# A nanobody against bacterial single-stranded DNA-binding protein

The starting design was a nanobody modelled with its CDR3 loop along a strand of bacterial single-stranded DNA-binding protein, and with CDR1 and CDR2 against a helical surface.

Target sequence: MNALKNHVQLIGNLGQDPEIKQLESGKTLAKFSLATTESYKNKKGEYVNDTQWHSIIAWDNLAQIAEKYLHKGKQVALVGKLNHRQYEDKEGIKRYVTEIVASDLMMLGKREPATEDELPF

Starting nanobody: EVQLVESGGGLVQPGGSLTLSCAASGFTFEINQMAWYRQAPGKKRELVAGINPGGNTNYMDSVKGRFTISRDNAKNSVYLQMNSLRAEDTAVYYCATSERISVNAPLPESGYSLWGQGTLVTVSS

Modelled complex:
């Protein structure tokens, strides 16, 4: 029941190594992007790739796991919640970001001889 | 071969101690969630303790302060140190693993995909 209120499940690949911040509160924060790519056949029979980028936040114990085991190109499955927030930049313009706060992580697959150029996007 | 093998069960007097071991093979142990479950005759299997790759642990209330779960990634092993054993701790103890790491709440039993055969612990005078 609570899962229906705010629940995101993604499978994708990291776009970069996690950025780690140690906050003054003692909390550890990890940030990374996750690419999800869907390949489908269009009306002309041509294969098309649709890649979406997601901003992922992990806290404390999950942040420490991300720091130690996740790296650019790593494939993961994750569960989390959407967090929409806004801030005002230096020019006074409101900016809106959507982040996914991860609560569950599964590390997938053996990384093949993949480089940045060989990621599905 | 993918498997979990428990050992260290036996007969012990109330107040005694045992250490259970679980040896893992055939998967990447260090990135898996590990747990000990137990099942007494005629009862549902219940979570005893869990430990994630980051070392975060959880325990059922009745064993807190008496049992300690630990892992040794170099030996692909998870342990359960059981102290101050009581008659109600008598059960078959199972090692279980999951590739799913959960930090907000204990992983549900259905999230564990691989189980050992169990080792019997009997606490009796």
């Amino acid at each position: 029941m609570n899962a229906l209120k705010n629940h995101v499940q993604l499978i994708g690949n990291l776009g970069q190594d996690p950025e780690i911040k140690q906050l003054e509160s003692g909390k550890t924060l990890a940030k990374f992007s996750l690419a999800t790519t869907e390949s489908y056949k269009n009306k002309k029979g041509e294969y098309v790739n649709d890649t979406q980028w997601h901003s992922i936040i992990a806290w404390d114990n999950l942040a420490q796991i991300a720091e130690k085991y996740l790296h650019k190109g790593k494939q993961v499955a994750l569960v989390g919640k959407l967090n929409h927030r806004q801030y005002e930049d230096k020019e006074g313009i409101k900016r809106y970001v959507t982040e996914i706060v991860a609560s569950d992580l599964m590390m997938l697959g053996k990384r093949e001889p993949a480089t940045e150029d060989e990621l599905p996007f | 071969e993918v498997q979990l093998v428990e050992s260290g069960g036996g007969l012990v007097q109330p107040g005694g101690s045992l250490t259970l071991s679980c040896a893992a093979s055939g998967f990447t142990f260090e990135i898996n969630q590990m747990a000990w479950y137990r099942q007494a005759p005629g009862k549902k299997r219940e979570l005893v303790a869990g430990i994630n790759p980051g070392g975060n642990t959880n325990y059922m209330d009745s064993v807190k302060g008496r049992f300690t779960i630990s892992r040794d990634n170099a030996k692909n092993s998870v342990y359960l140190q059981m102290n101050s054993l009581r008659a109600e701790d008598t059960a078959v103890y199972y090692c279980a693993t999951s590739e799913r790491i959960s930090v907000n709440a204990p992983l549900p039993e259905s999230g564990y995909s691989l189980w050992g055969q169990g080792t019997l612990v009997t606490v009796s005078s």

With each chain numbered sequentially, binder I101 and V103 made backbone hydrogen bonds to target L105 and S103, and rested against target I65 and L62. Binder R100 and S102 engaged target D104, and binder E99 lay against target M106. In CDR1, E30 and I31 met target Y69; in CDR2, N52 hydrogen-bonded to target N61.

All structures and binding changes described here were predicted by computer, not observed in experiments. Each mutant was compared with its parent, the best design up to that point.

## N56T/I101S

N56T/I101S came out far behind in the prediction. Binder N56 had only grazed target N61, whereas I101 had supplied both strand pairing and nonpolar contact. The mutant could not be placed reliably. A small, polar serine probably covered target I65 poorly, although neither mutation was tested alone.

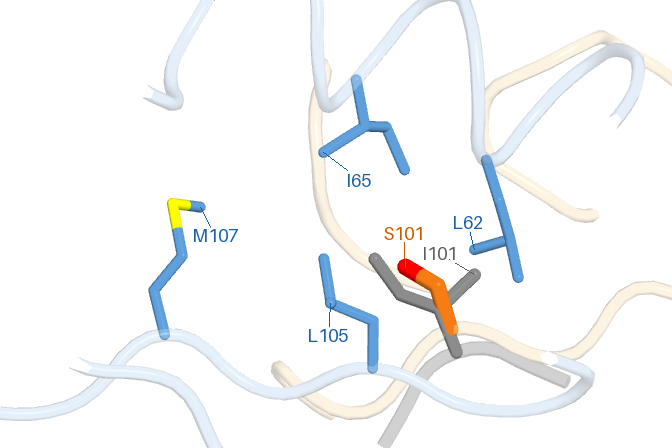
I101S beside target L62, I65, L105 and M107, with the old side chain gray, the new one orange and target residues blue. The close-ups each come from a single predicted structure, whose polar contacts are dashed; the description keeps to bonds found in a majority of the models.

## I31L/I101L

The prediction put I31L/I101L far behind the parent. Binder I31 had rested on target Y69 and M107, and I101 on target I65; with the leucines, no dependable arrangement emerged. Leucine matches isoleucine in size but branches differently, suggesting that shape mattered at one or both sites.

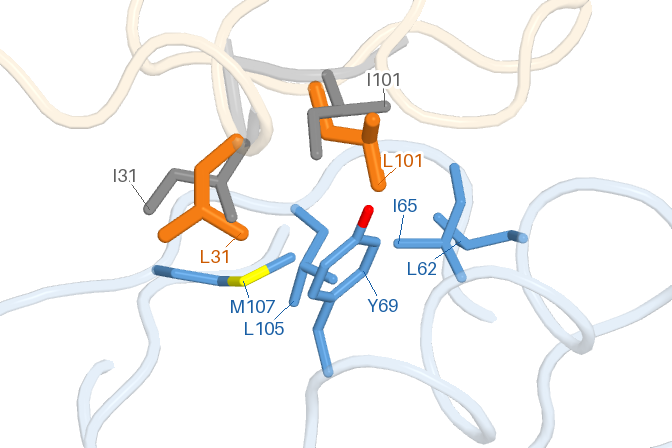
I31L/I101L with target L62, I65, Y69, L105 and M107.

## N56E/V103I

N56E/V103I fell behind in the prediction. It added a charge near target N61 and enlarged a side chain that had fitted against target L62 and S103. The mutant's placement was uncertain, so its contacts could not show which mutation was responsible.

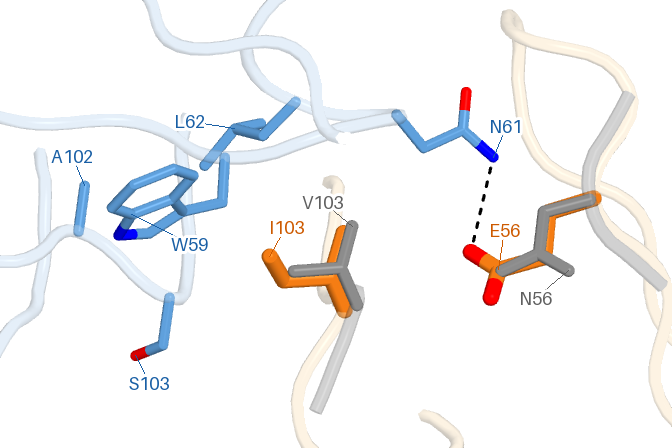
N56E/V103I with target W59, N61, L62 and S103.

## E99W/S102R

E99W/S102R trailed by a wide predicted margin. Binder E99 had leaned on target M106, and S102 had hydrogen-bonded to target D104. No convincing complex was found, perhaps because the bulkier side chains crowded the paired strands.

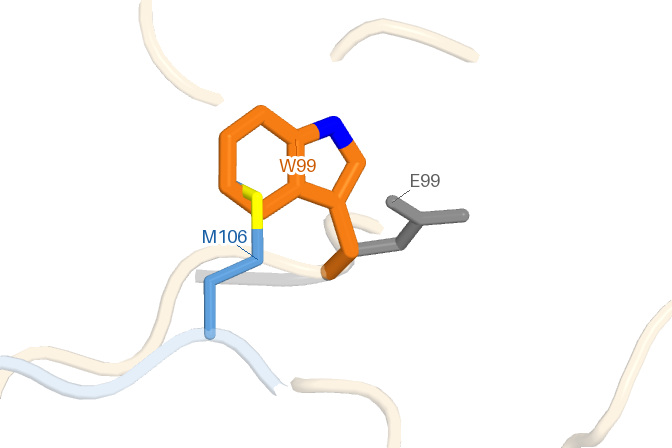
E99W beside target M106.

## T28V

T28V came out about level with the parent in the prediction. Neither threonine nor valine touched the target consistently. Elsewhere, binder E30 gained a salt bridge to target K68, while binder N52 lost its bond to target N61 and binder E99 its contact with target M106. These shifts may have cancelled, and the starting design remained the parent.

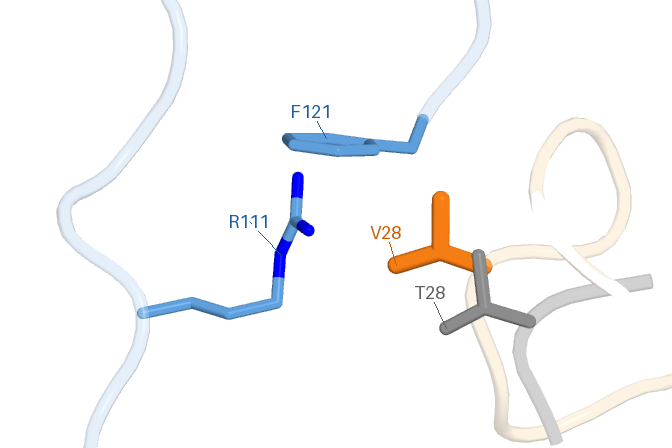
T28V with target R111 and F121.

## E30F/E99M

With E30F/E99M, the design dropped far behind in the prediction. The glutamates had lain against target Y69 and M106, surfaces that might seem suited to hydrophobic partners. Yet the mutant had no reliable placement, suggesting that the charge or shape of at least one glutamate mattered.

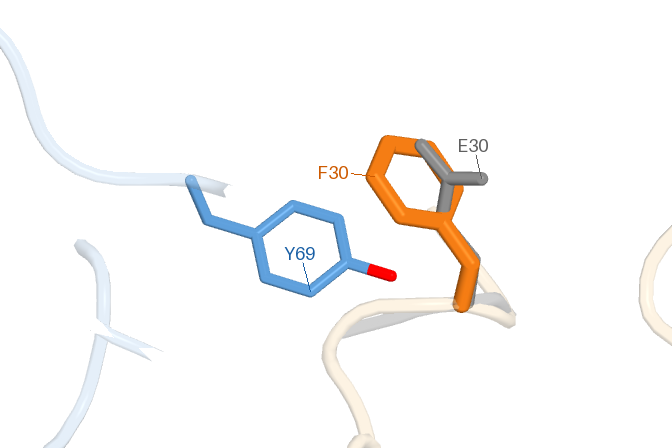
E30F beside target Y69.

## E30M/R100F

E30M/R100F finished far behind in the prediction. Binder E30 had touched target Y69, and R100 had formed a salt bridge with target D104, which phenylalanine cannot do. That loss could explain why the complex became uncertain, though E30M may have contributed.

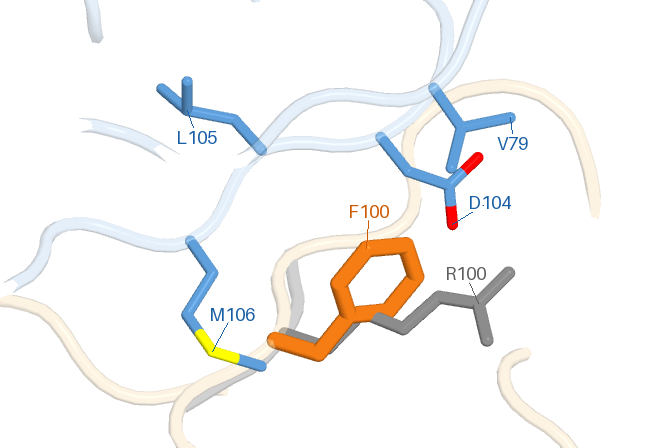
R100F with target V79, D104, L105 and M106.

## E99N/R100M

For E99N/R100M, the prediction was a large step backward. Asparagine shortened the side chain that had met target M106, and methionine removed the positive charge facing target D104. Either could have undermined the strand interface, and no trustworthy arrangement remained to distinguish them.

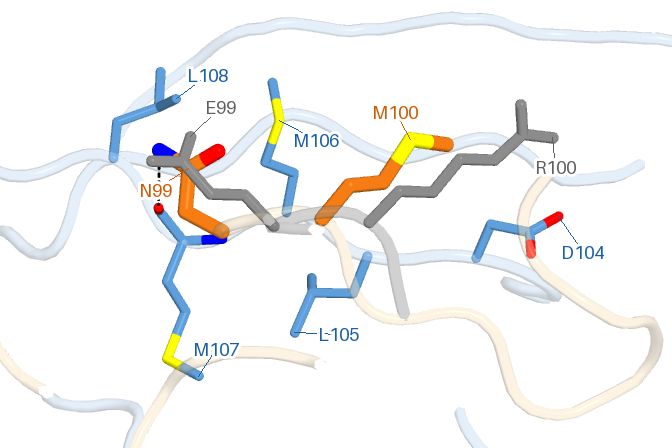
E99N/R100M with target D104 through L108.

## T28V/N32R

T28V/N32R came out ahead in the prediction and became the parent. Previously neither position had held a lasting contact; now V28 rested on target Y69. Binder E30 gained a salt bridge to target K68 and binder I31 reached target I65, while binder N52 lost its bond to target N61. Since T28V alone had been neutral, R32 seemed to help indirectly, perhaps by reshaping CDR1, as it made no stable contact itself.

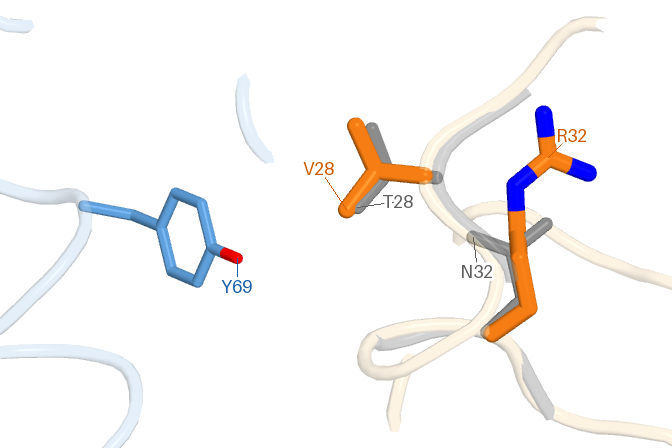
T28V/N32R with target Y69.

## S113D

S113D landed far behind the new parent in the prediction. Neither side chain engaged the target steadily, but binder G54 lost its backbone hydrogen bond to target N61. The added charge may have disturbed the loops, although the contacts did little to explain so large an effect.

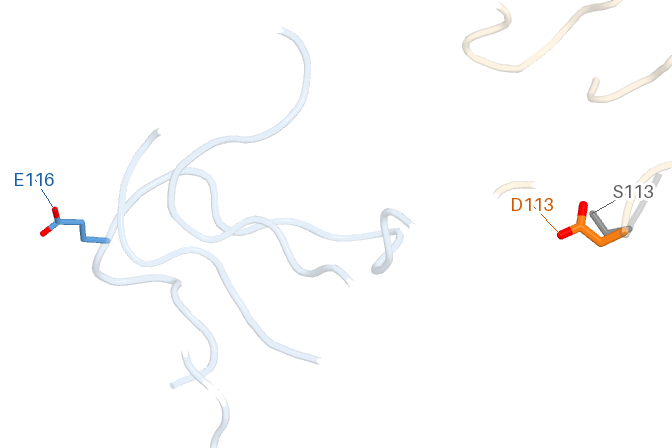
S113D with target E116.

## P108W

The prediction left P108W far behind. Binder P108 had no persistent target contact, yet the mutant could not be positioned with confidence. Proline may have maintained the shape of CDR3, or tryptophan may have been too large to accommodate.

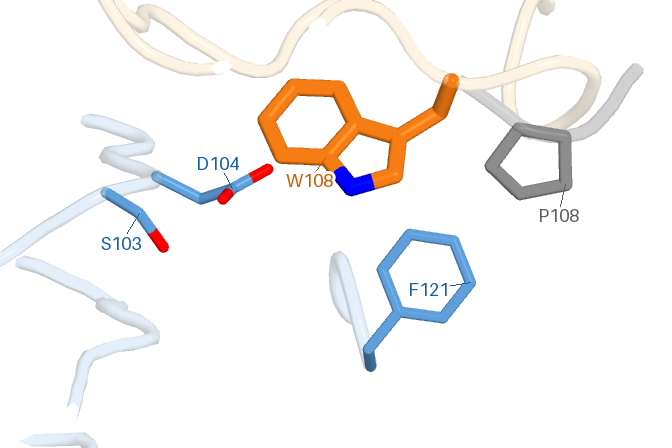
P108W with target S103, D104 and F121.

## E99S/V103I

E99S/V103I lost heavily to the parent in the prediction. Serine offered less reach toward target M106 than glutamate, while isoleucine added bulk where valine had met target L62 and S103. Without a credible model of the complex, their effects remained entangled.

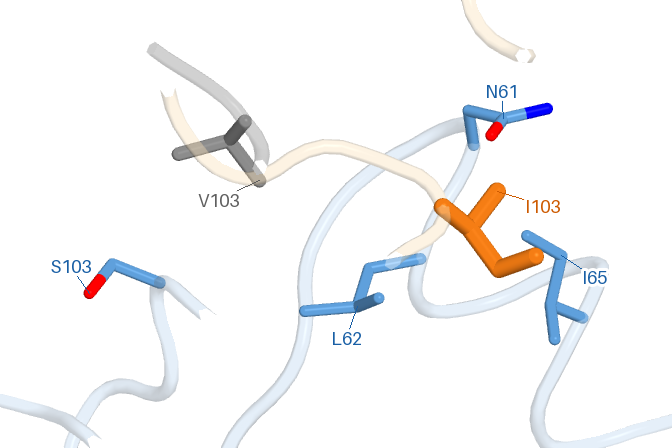
V103I with target N61, L62, I65 and S103.

## G111S

G111S moved ahead in the prediction and was carried forward. The position had no steady target contact before or after, and the only contact change was that binder R100 stopped packing against target D104. This did not explain the gain; serine may have steadied CDR3 by restricting its backbone.

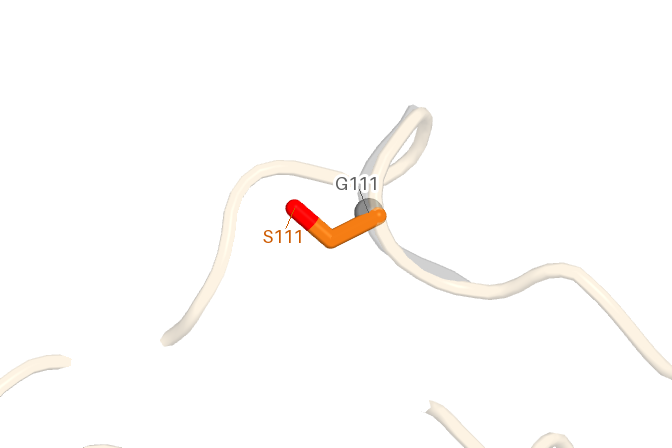
G111S, with no target residue near enough to be drawn.

## V103I/P106G

The prediction placed V103I/P106G ahead, and both mutations joined the parent. Like valine, I103 lay against target L62 and S103 and kept the backbone bond to the latter. Binder position 106 still made no regular contact. V103I had fallen behind with other partners, so glycine may have let the loop accommodate it, or those partners may have caused the losses.

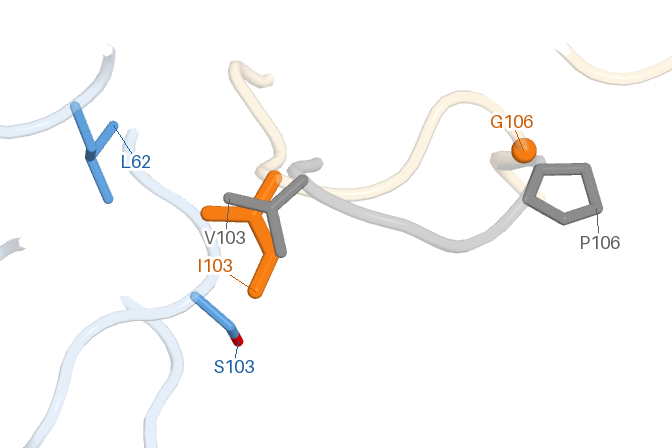
V103I/P106G with target L62 and S103.

## V28W/S98T

V28W/S98T came out far behind in the prediction. W28 kept valine's contact with target Y69 and also reached target P113, while binder I101 gained packing against target L105. Binder position 98 had no consistent contact in either form. The added contacts did not account for the loss, which could have come from either mutation.

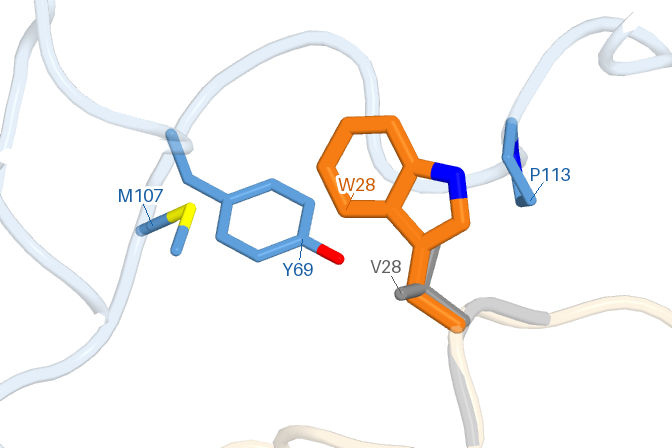
V28W with target Y69, M107 and P113.

## E30D/I101V

E30D/I101V fell far behind the parent in the prediction. Binder E30 had formed a salt bridge to target K68 and both touched and hydrogen-bonded to target Y69; binder I101 had covered target L62 and I65. Each replacement was one carbon smaller, and the mutant lacked a dependable placement, suggesting that reach mattered at one or both positions.

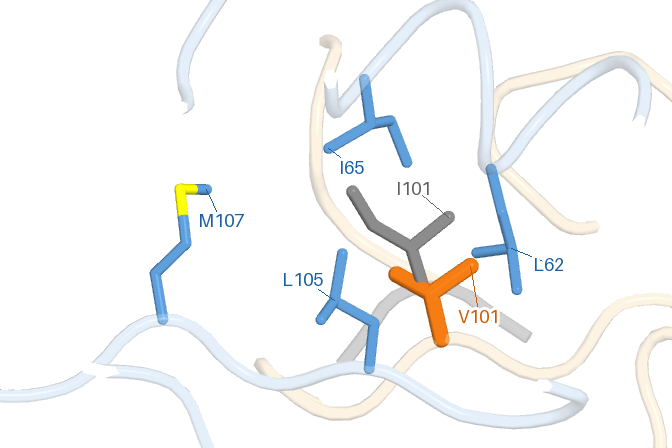
I101V with target L62, I65, L105 and M107.

## T28V/N32R/V103I/P106G/G111S

The best design combined T28V, N32R, V103I, P106G and G111S. It came out far ahead of the start in the prediction, with a confidently modelled interface.

Final nanobody: EVQLVESGGGLVQPGGSLTLSCAASGFVFEIRQMAWYRQAPGKKRELVAGINPGGNTNYMDSVKGRFTISRDNAKNSVYLQMNSLRAEDTAVYYCATSERISINAGLPESSYSLWGQGTLVTVSS

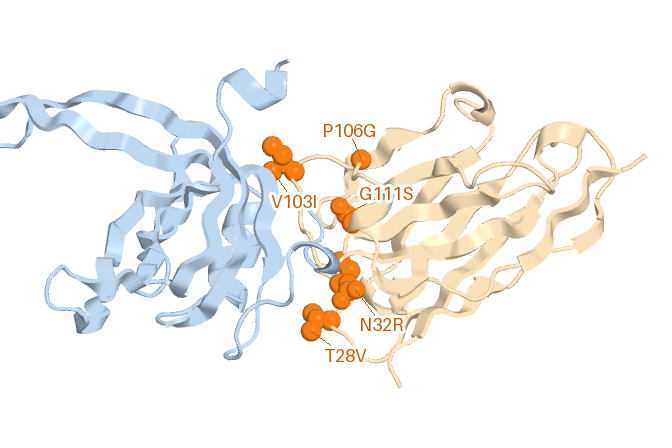
The whole final complex, with the target pale blue, the binder pale orange and side chains that differ from the start as orange spheres.

## What the target asked of a binder

The predictions favored a CDR3 that paired its backbone with target S103 and L105 while laying branched hydrophobic side chains, binder I101 and I103, over the patch formed by target L62 and I65. Around these, the favored design offered target D104 a positive charge from R100 and a small hydrogen-bonding partner in S102, with binder E99 against target M106.

Along the helix, the preferred arrangement set binder V28 and I31 against target Y69, with a glutamate at binder position 30 reaching both target K68 and Y69. In CDR2, P53 met target I65 and the G54 backbone bonded to target N61.

The predictions argued against replacing binder E30, E99, R100 or I101, although all that evidence came from double mutants. Single mutants warned against tryptophan at binder position 108 and aspartate at 113, and favored serine at 111. None of those positions held a steady contact in the parent, so the predictions appeared to reward loop shape as well as complementary side chains.